# Mutational analysis of a minibinder against a Loktanella PAS domain-containing protein

The target is a PAS domain-containing protein from Loktanella.

Target sequence: MHPVPPPTGPLPDPLAHLSPQAARLLSVLEADWRTISRTSPVPRHADIDPLALHAALPHAFVAQRTGLDALRIRVAGQALHDGLGFDPWGMSVGCFFTDDAGARVVALVQDCLADPAILGVPLIGTRRFGWHPVRGHLLALPLADATGQVTKVMGAIVSHDTRTRSGLRWDMAAAPAIRRQVLGRQFADSRASDPVQPGLRLVVDNTRT

Starting binder sequence: PSKEFLNILARYYDFLIEIGIEKLLEYIKKFAGGDEEFVKEIEKALSEPDPEKRKEKFMEVLKKFA

A model of the two together, with the target as the first chain:
């Protein structure tokens, strides 16, 4: 029996549906998030470097868990404000999405705060006149407060070409797969845990229901 | 303080203030602490308890040093 050959091609790009510019905005945000603060696997909000992130900030938001099923926006960048047509301060993170997608995204983000994880969600949106759908992406990065509790999220929503489309509300796209990358547990204290794998982990087999 | 730094502070104040006033001041001192007059004016602006007035005073300091 011949052994199965190892994979020789590049891994699927979870951001392949984005322009290079849109993918770079998300990648810079995640890279800065990964390199800030090493006191725990989740960076504290206060340690985020705005100079490193300023190009991404128009597409970014910060939200805070205010209850078991409530994620409220504390600040949102100008591109997100322009897309909604109003200031989303104090509204649910779901406000960027259709009602059904918003409920699912809020639940996914709350799961990623509770068992801290990076969340990536492919998006699709149809304008009011729309026969031509727009692709996009949500990146959600957990943040700790000063006590180390993971109560906040720094997110970014970009369209595939970084352009703002007024009145667009996002739905979850069927592909690529949702990314849920659980942040590391201290290996020395681990007794029995899920395997730690570098790279992308799938969360949901089917994002359409 | 550099013009680019002042522009970032002005454009992204709302994001920056969410990290907390003390942390924002520490951040500004890290990049502009050698300008003692600027830092003193920023401390004064950030001491304003009303958030809308605080933002206005902060922006006035940025314009003064632009």
């Amino acid at each position: 029996m011949h052994p199965v050959p190892p994979p020789t091609g590049p891994l699927p790009d979870p951001l392949a549906h984005l322009s290079p510019q849109a993918a770079r905005l998300l990648s810079v945000l995640e890279a800065d998030w990964r390199t800030i603060s090493r006191t725990s696997p989740v960076p504290r909000h206060a340690d985020i470097d705005p100079l490193a992130l300023h190009a991404a900030l128009p597409h970014a938001f910060v939200a805070q868990r205010t209850g078991l099923d409530a994620l409220r926006i504390r600040v949102a960048g100008q591109a997100l404000h322009d897309g909604l047509g109003f200031d989303p301060w104090g509204m649910s993170v779901g406000c960027f999405f259709t009602d059904d997608a918003g409920a699912r995204v809020v639940a996914l983000v709350q799961d990623c705060l509770a068992d801290p994880a990076i969340l990536g969600v492919p998006l699709i949106g149809t304008r009011r006149f729309g026969w031509h759908p727009v692709r996009g992406h949500l990146l959600a990065l957990p943040l700790a407060d000063a006590t180390g509790q993971v109560t906040k999220v720094m997110g970014a929503i970009v369209s595939h070409d970084t352009r703002t489309r007024s009145g667009l509300r996002w739905d979850m796209a069927a592909a690529p797969a949702i990314r849920r990358q659980v942040l590391g547990r201290q290996f020395a204290d681990s007794r029995a845990s899920d395997p730690v794998q570098p790279g992308l982990r799938l969360v949901v087999d089917n994002t359409r229901t | 303080p550099s013009k680019e730094f002042l522009n970032i502070l002005a454009r992204y104040y709302d994001f920056l203030i969410e990290i907390g006033i003390e942390k924002l001041l520490e951040y500004i001192k890290k990049f502009a602490g050698g300008d003692e007059e600027f830092v003193k004016e920023i401390e004064k602006a950030l001491s304003e308890p009303d958030p809308e007035k605080r933002k206005e005073k902060f922006m006035e300091v940025l314009k003064k040093f632009a």

All structures and effects on binding described here are computational predictions, not measurements.

## 1. Tyrosine 12 to histidine

Binder Tyr12, in helix 1, lies against target His54, Leu57 and Pro58 and hydrogen-bonds to the His54 backbone. With histidine introduced, predicted affinity falls, and the starting design remains the current lead. The mutant cannot be placed reliably on the target, so its contacts offer no explanation.

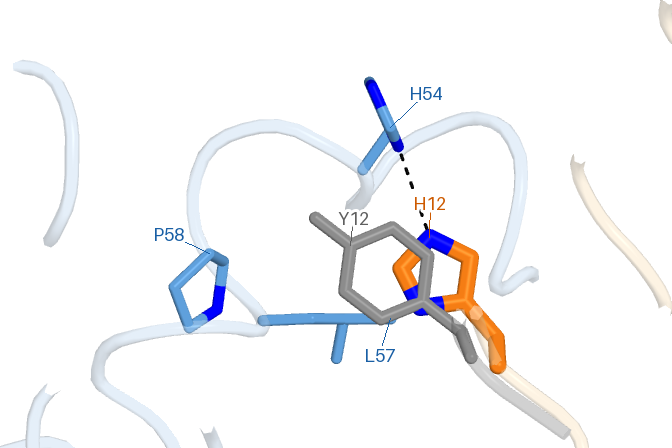
Binder tyrosine 12 (gray) to histidine (orange), with target His54, Leu57 and Pro58 (blue). Each close-up shows one of several predicted models, with close polar atoms joined by dashes; a bond that most other predictions lack is treated as absent in the text.

## 2. Glutamate 18 to aspartate

Binder Glu18, in helix 1, rests on target strand residues Arg74 and Val75. Shortening it likely worsens binding, and the mutation is dropped. Asp18 forms a salt bridge with Arg74 but no longer reaches Val75, while binder Phe5 loses target Leu51. The lost packing may outweigh the charge pairing.

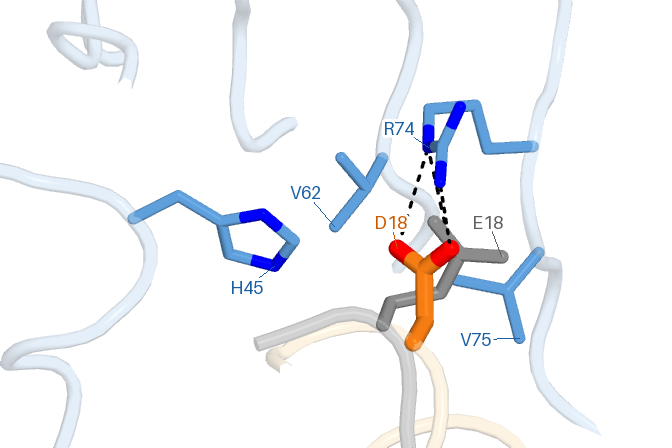
Glutamate 18 to aspartate, with target Arg74 and Val75.

## 3. Isoleucine 19 to valine

Binder Ile19, in helix 1, only grazes target His45 and Ala46. Versus the current lead, the valine mutant is probably an equally good binder, and it is not retained. Val19 settles against target Ala46 and Pro50, and binder Glu18 gains target His45, apparently with little net benefit.

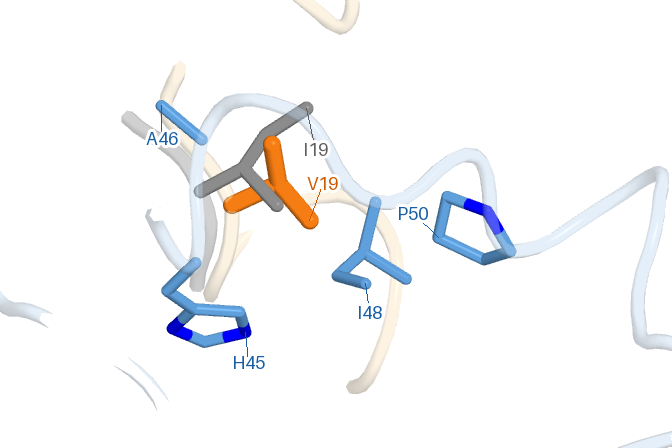
Isoleucine 19 to valine, with target His45, Ala46 and Pro50.

## 4. Isoleucine 19 to asparagine, lysine 23 to tryptophan, tyrosine 27 to asparagine

Binder Ile19 makes only marginal contact. In helix 2, Lys23 touches target Ala46, while Tyr27 covers target Pro50 and Leu51 and hydrogen-bonds to Asp49 and the Leu51 backbone. With these mutations, predicted affinity holds steady, and the current lead stands.

Asn19 hydrogen-bonds to the backbone of target Ile48 and touches Pro50. Trp23 spans target Asp49, Pro50 and Leu51, and binder Leu16 also reaches Leu51, which Asn27 scarcely meets. The new contacts may offset the loss of the tyrosine.

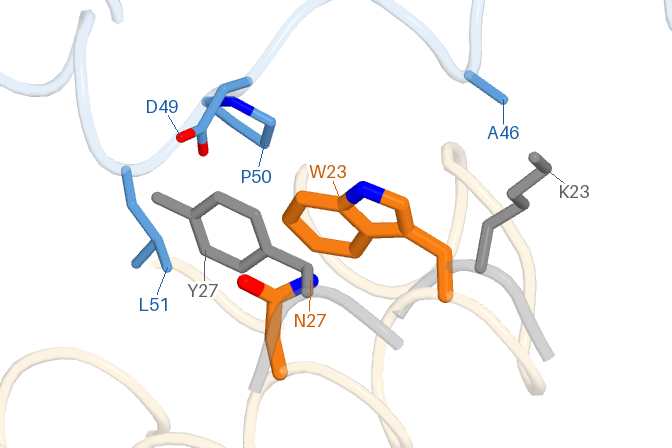
Lysine 23 to tryptophan and tyrosine 27 to asparagine, with target Ala46, Asp49, Pro50 and Leu51.

## 5. Tyrosine 12 to histidine, leucine 16 to phenylalanine, isoleucine 19 to valine

Along binder helix 1, Tyr12 contacts target His54, Leu57 and Pro58, Leu16 touches target Pro50, and Ile19 skims target His45 and Ala46. The result is likely better binding, and this mutant becomes the current lead.

His12 keeps the tyrosine's packing partners without its hydrogen bond. Phe16 covers target Pro50 and Leu51, Val19 meets target Ala46 and Pro50, and binder Glu18 gains target His45. Broader nonpolar coverage by Phe16 is a plausible contribution, but that mutation is not tested alone, so the gain belongs to the combination.

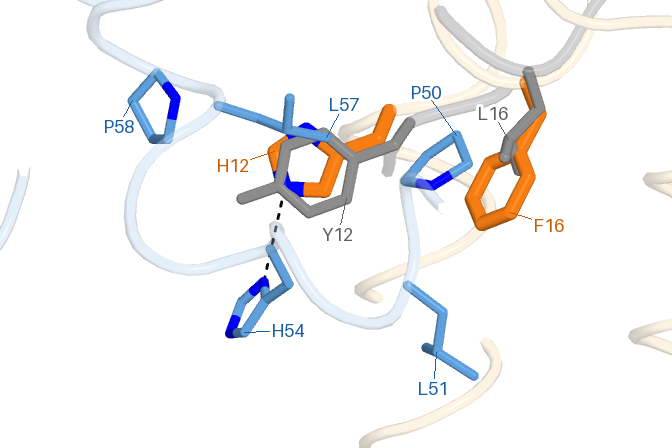
Tyrosine 12 to histidine and leucine 16 to phenylalanine, with target Pro50, Leu51, His54, Leu57 and Pro58.

## 6. Valine 19 to lysine

Binder Val19 sits against target Ala46 and Pro50. Versus the current lead, the lysine mutant is probably a much weaker binder, and it is discarded. Lys19 keeps both partners and hydrogen-bonds to the backbones of target Ala46 and Ile48. Binder Phe15 gains target Pro50, while binder Ile8 loses target His54. Partly burying a charge may cost more than the hydrogen bonds return.

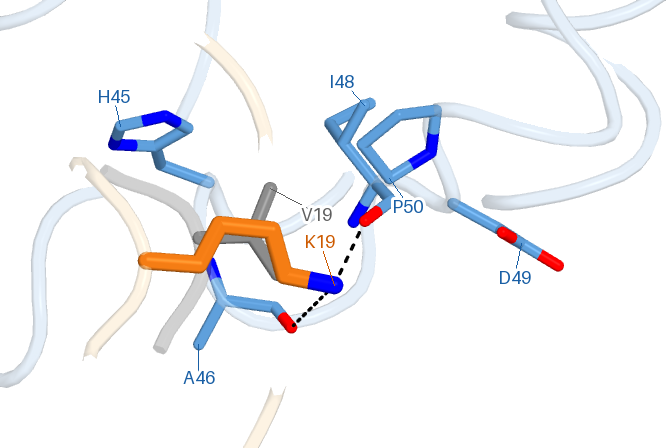
Valine 19 to lysine, with target Ala46, Ile48 and Pro50.

## 7. Arginine 11 to glutamate, phenylalanine 15 to tyrosine, phenylalanine 16 to tyrosine

Binder Arg11 has no stable partner, Phe15 nestles among target Leu57, Ala60, Phe61, Val75, Ala76 and Gly77, and Phe16 covers target Pro50 and Leu51. With these mutations, computed affinity falls sharply, and the current lead is kept. No reliable binding mode emerges. Hydroxyl groups may suit these nonpolar sites poorly, although the charge reversal could also contribute.

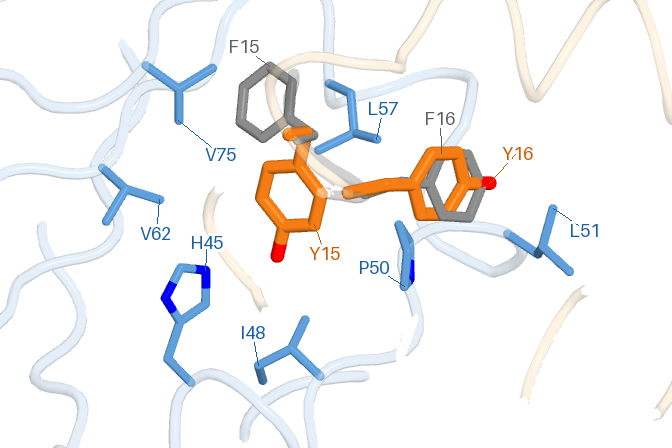
Phenylalanines 15 and 16 to tyrosine, with target Pro50, Leu51, Leu57 and Val75.

## 8. Phenylalanine 15 to tyrosine, phenylalanine 16 to tyrosine, glutamate 18 to aspartate

Binder Phe15 and Phe16 occupy their nonpolar sites, while Glu18 touches target His45, Arg74 and Val75 and forms a salt bridge with Arg74. Much worse binding is likely, and the mutant is set aside. Its placement is again uncertain. The tyrosine pair shared with mutant 7 is suspect, but Asp18 was also unfavorable by itself.

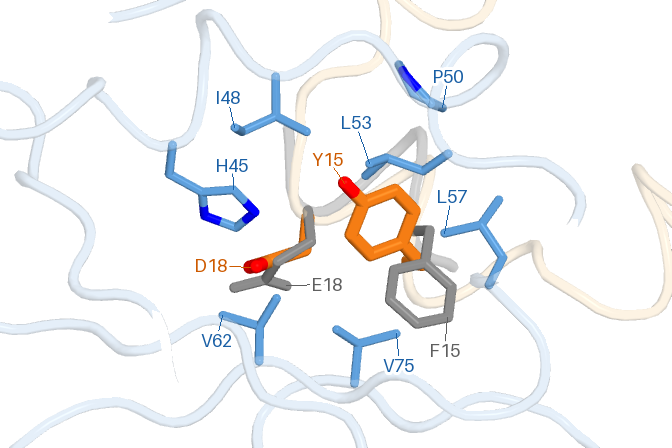
Phenylalanine 15 to tyrosine and glutamate 18 to aspartate, with target His45, Leu57 and Val75.

## 9. Phenylalanine 15 to histidine, valine 19 to glutamine, phenylalanine 31 to serine

Binder Phe15 fills the site around target Leu57 and Val75, Val19 meets target Ala46 and Pro50, and Phe31, in helix 2, touches target Leu51. This mutant probably binds far more weakly than the current lead and is not pursued. It adopts no dependable orientation, perhaps because three hydrophobic side chains become polar together.

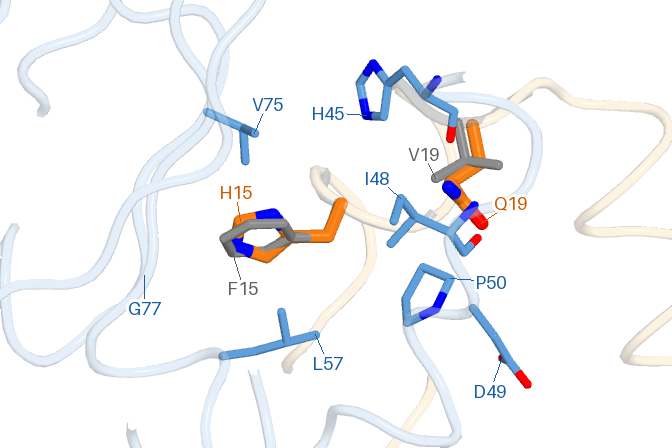
Phenylalanine 15 to histidine and valine 19 to glutamine, superposed on the earlier design's pose, with target Pro50, Leu57 and Val75.

## 10. Phenylalanine 16 to arginine

Binder Phe16 lies over target Pro50 and Leu51. With arginine introduced, predicted affinity drops steeply, so phenylalanine stays. The complex cannot be modelled with confidence. This single mutation suggests that position 16 needs a nonpolar side chain, since proline and leucine side chains offer nothing to balance a charge.

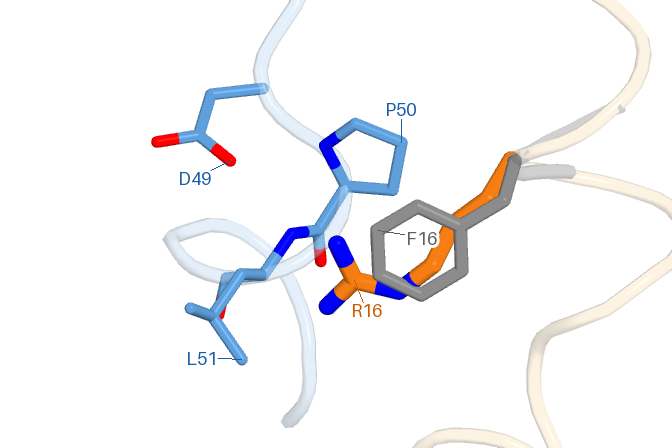
Phenylalanine 16 to arginine, superposed on the earlier design's pose, with target Asp49, Pro50 and Leu51.

## 11. Isoleucine 8 to glutamine, arginine 11 to serine, phenylalanine 16 to histidine

In binder helix 1, Ile8 contacts target Leu51 and His54, Arg11 lacks a lasting partner, and Phe16 covers target Pro50 and Leu51. Binding is likely much worse, and the current lead is unchanged. No well-defined complex results. Reduced hydrophobic cover over Leu51 is a reasonable explanation, though the individual effects cannot be separated.

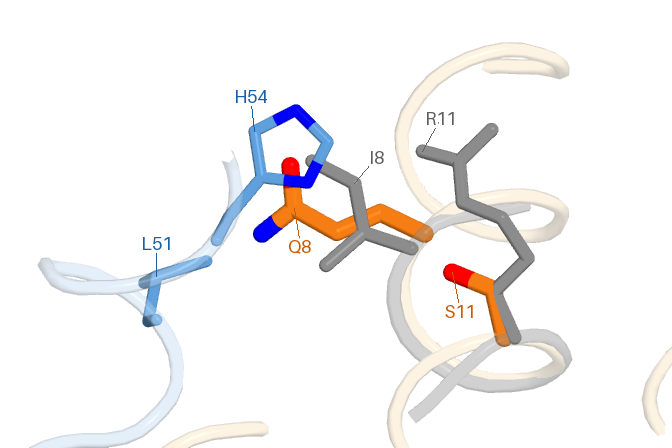
Isoleucine 8 to glutamine and arginine 11 to serine, superposed on the earlier design's pose, with target Leu51 and His54.

## 12. Tyrosine 27 to isoleucine

In the current lead, binder Tyr27 leans on target Asp49 and hydrogen-bonds to it. The isoleucine mutant is probably the stronger binder by a wide margin and becomes the current lead. Ile27 packs against target Leu51, binder Lys23 picks up Asp49, and binder Glu18 releases target His45. Nonpolar contact with Leu51 appears more valuable here than a hydrogen bond for which water competes.

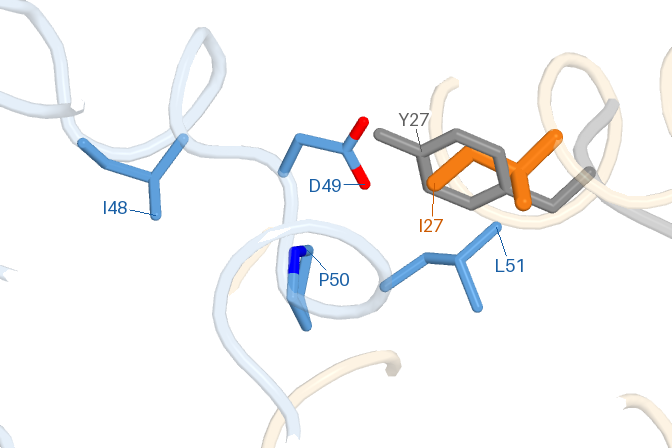
Tyrosine 27 to isoleucine, with target Asp49, Pro50 and Leu51.

## 13. Lysine 23 to phenylalanine

Binder Lys23 rests against target Asp49. With phenylalanine introduced, modelled affinity falls, and lysine is retained. The binder docks differently, with Phe23 on target Asp32 and Ile36. A positive charge near Asp49 may help hold the earlier arrangement, although tryptophan was tolerated here alongside the other mutations of mutant 4.

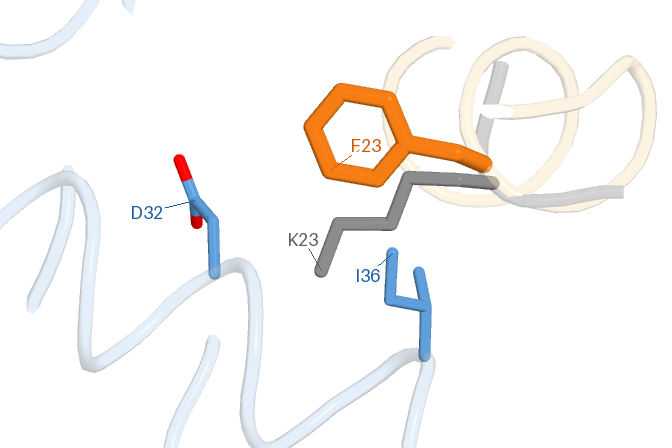
Lysine 23 to phenylalanine, with the old binder superposed on the new pose beside target Asp32 and Ile36.

## 14. Isoleucine 8 to asparagine, valine 19 to alanine, phenylalanine 31 to serine

Binder Ile8 touches target Leu51 and His54, Val19 touches target Ala46 and Pro50, and Phe31 also meets Leu51. The likely outcome is far worse binding, and none of the mutations is kept. Asn8 and Ala19 make only glancing contacts, and Ser31 has none that persists. Binder Phe15 and Glu18 gain target Pro50 and His45, respectively, which seems insufficient to replace the lost packing.

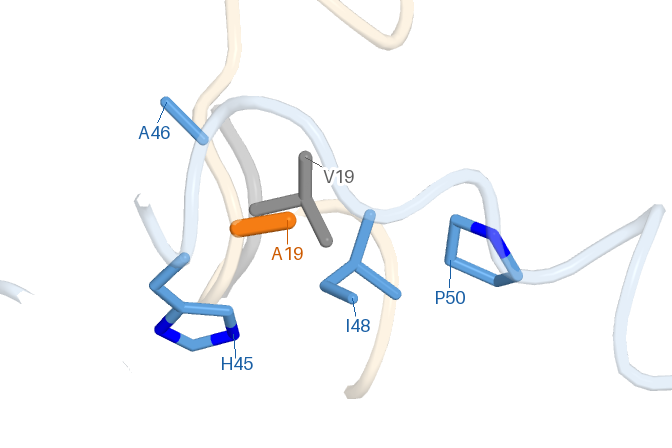
Valine 19 to alanine, with target His45, Ala46, Ile48 and Pro50.

## 15. Histidine 12 to phenylalanine, isoleucine 27 to tyrosine, glutamate 56 to glutamine

Binder His12 contacts target His54, Leu57 and Pro58, Ile27 touches target Leu51, and Glu56, in helix 4, has no regular partner. The mutant probably binds about as well as the current lead, which it does not replace.

The binder shifts, placing Phe12 on target Leu57, Ala60 and Val75 through Gly77. Tyr27 covers target Pro50 and Leu51 and hydrogen-bonds to His54. Binder Phe5 moves from target Leu51 to His54, and binder Ile8 moves to target Leu57 and Pro58. This rearrangement may explain why restoring tyrosine carries no evident net cost.

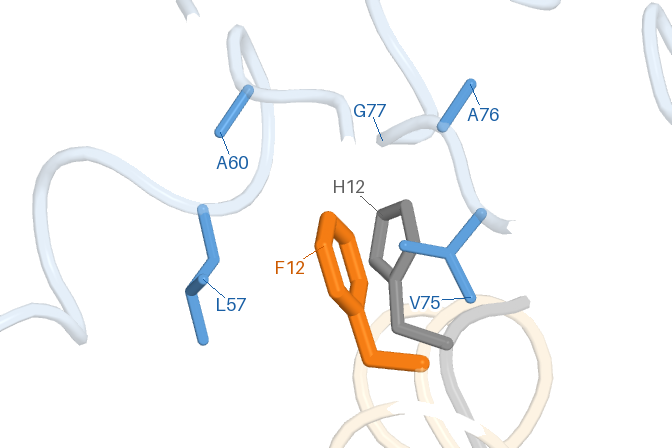
Histidine 12 to phenylalanine, with the old binder superposed on the new pose beside target Leu57, Ala60 and Val75.

## 16. Isoleucine 8 to asparagine

Binder Ile8 bridges target Leu51 and His54. With asparagine alone introduced, predicted affinity falls sharply, and isoleucine stays. Asn8 retains only Leu51, binder His12 loses target Pro58, and binder Phe15 gains target Pro50. A hydrophobic side chain here probably helps seat helix 1, and its loss could account for much of the result for mutant 14.

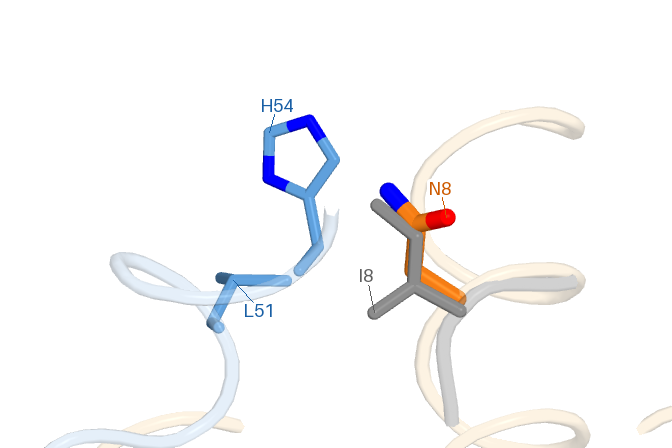
Isoleucine 8 to asparagine, with target Leu51 and His54.

## 17. Histidine 12 to tryptophan

Binder His12 lies against target His54, Leu57 and Pro58. Tryptophan likely makes binding much worse and is not adopted. The binder shifts, with Trp12 reaching target Leu57, Ala60 through Val62, Val75 and Gly77, and binder Asn7 and Arg11 hydrogen-bonding to target Gln78. Binder Phe5 and Ile8 lose target Leu51, and binder Phe15 loses Leu57. The bulky indole may compete for the Phe15 site more disruptively than Phe12 does in mutant 15.

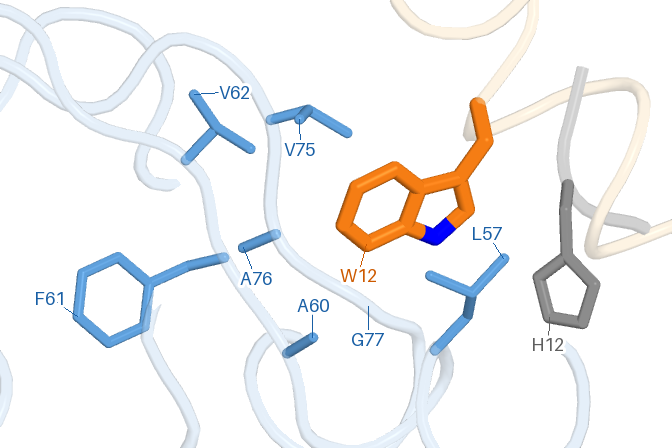
Histidine 12 to tryptophan, with target Leu57, Ala60, Phe61, Val62 and Val75.

## 18. Glutamate 18 to alanine, alanine 32 to serine, glutamate 56 to glutamine

Binder Glu18 touches target Val75 and forms a salt bridge with Arg74, whereas binder Ala32, in a loop, and Glu56 make no consistent contact. Versus the current lead, this is probably an equally good binder, and it is not carried forward. Ala18 keeps Val75, while Ser32 and Gln56 remain unengaged. Together with mutant 2, this suggests that Val75 contact matters more than the salt bridge.

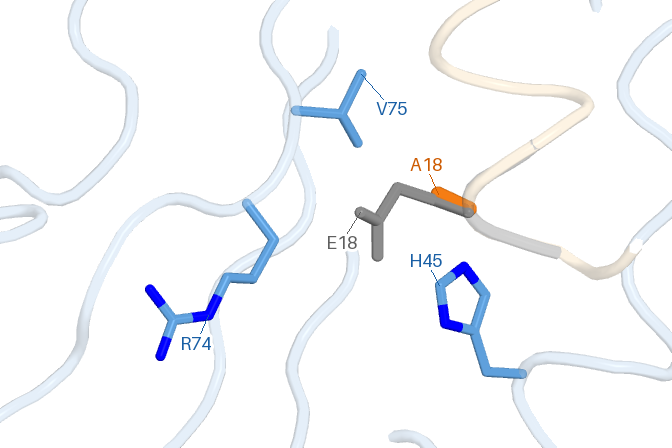
Glutamate 18 to alanine, with target His45, Arg74 and Val75.

## Final design and target preferences

Mutant 12 is the best design overall, with a confidently modelled interface and far better predicted binding than the start. It carries tyrosine 12 to histidine, leucine 16 to phenylalanine, isoleucine 19 to valine and tyrosine 27 to isoleucine.

Final binder sequence: PSKEFLNILARHYDFFIEVGIEKLLEIIKKFAGGDEEFVKEIEKALSEPDPEKRKEKFMEVLKKFA

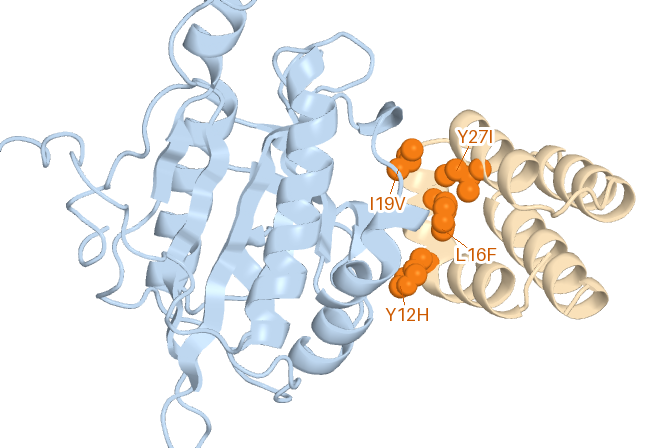
The final complex, with the target pale blue, the binder pale orange and side chains that differ from the start as orange spheres.

The predictions favor a largely hydrophobic face on binder helices 1 and 2. Binder Phe15 fills the site formed by target Leu57, Ala60, Phe61 and Val75 through Gly77. Binder Phe5, Ile8, Phe16, Ile27 and Phe31 surround target Leu51, with single mutations supporting nonpolar side chains at positions 8, 16 and 27. A compact, uncharged residue at binder position 19 suits target Ala46 and Pro50, and binder Lys23 suits target Asp49. Histidine serves at binder position 12 when accompanied by Phe16 and Val19, while position 18 appears to need contact with target Val75 more than a charge.

The predictions disfavor polar replacements in the hydrophobic face, positive charges at binder positions 16 and 19, paired tyrosines at 15 and 16, and the binder-displacing Trp12 and Phe23. In these models, added hydrogen bonds and salt bridges are an unreliable substitute for nonpolar packing.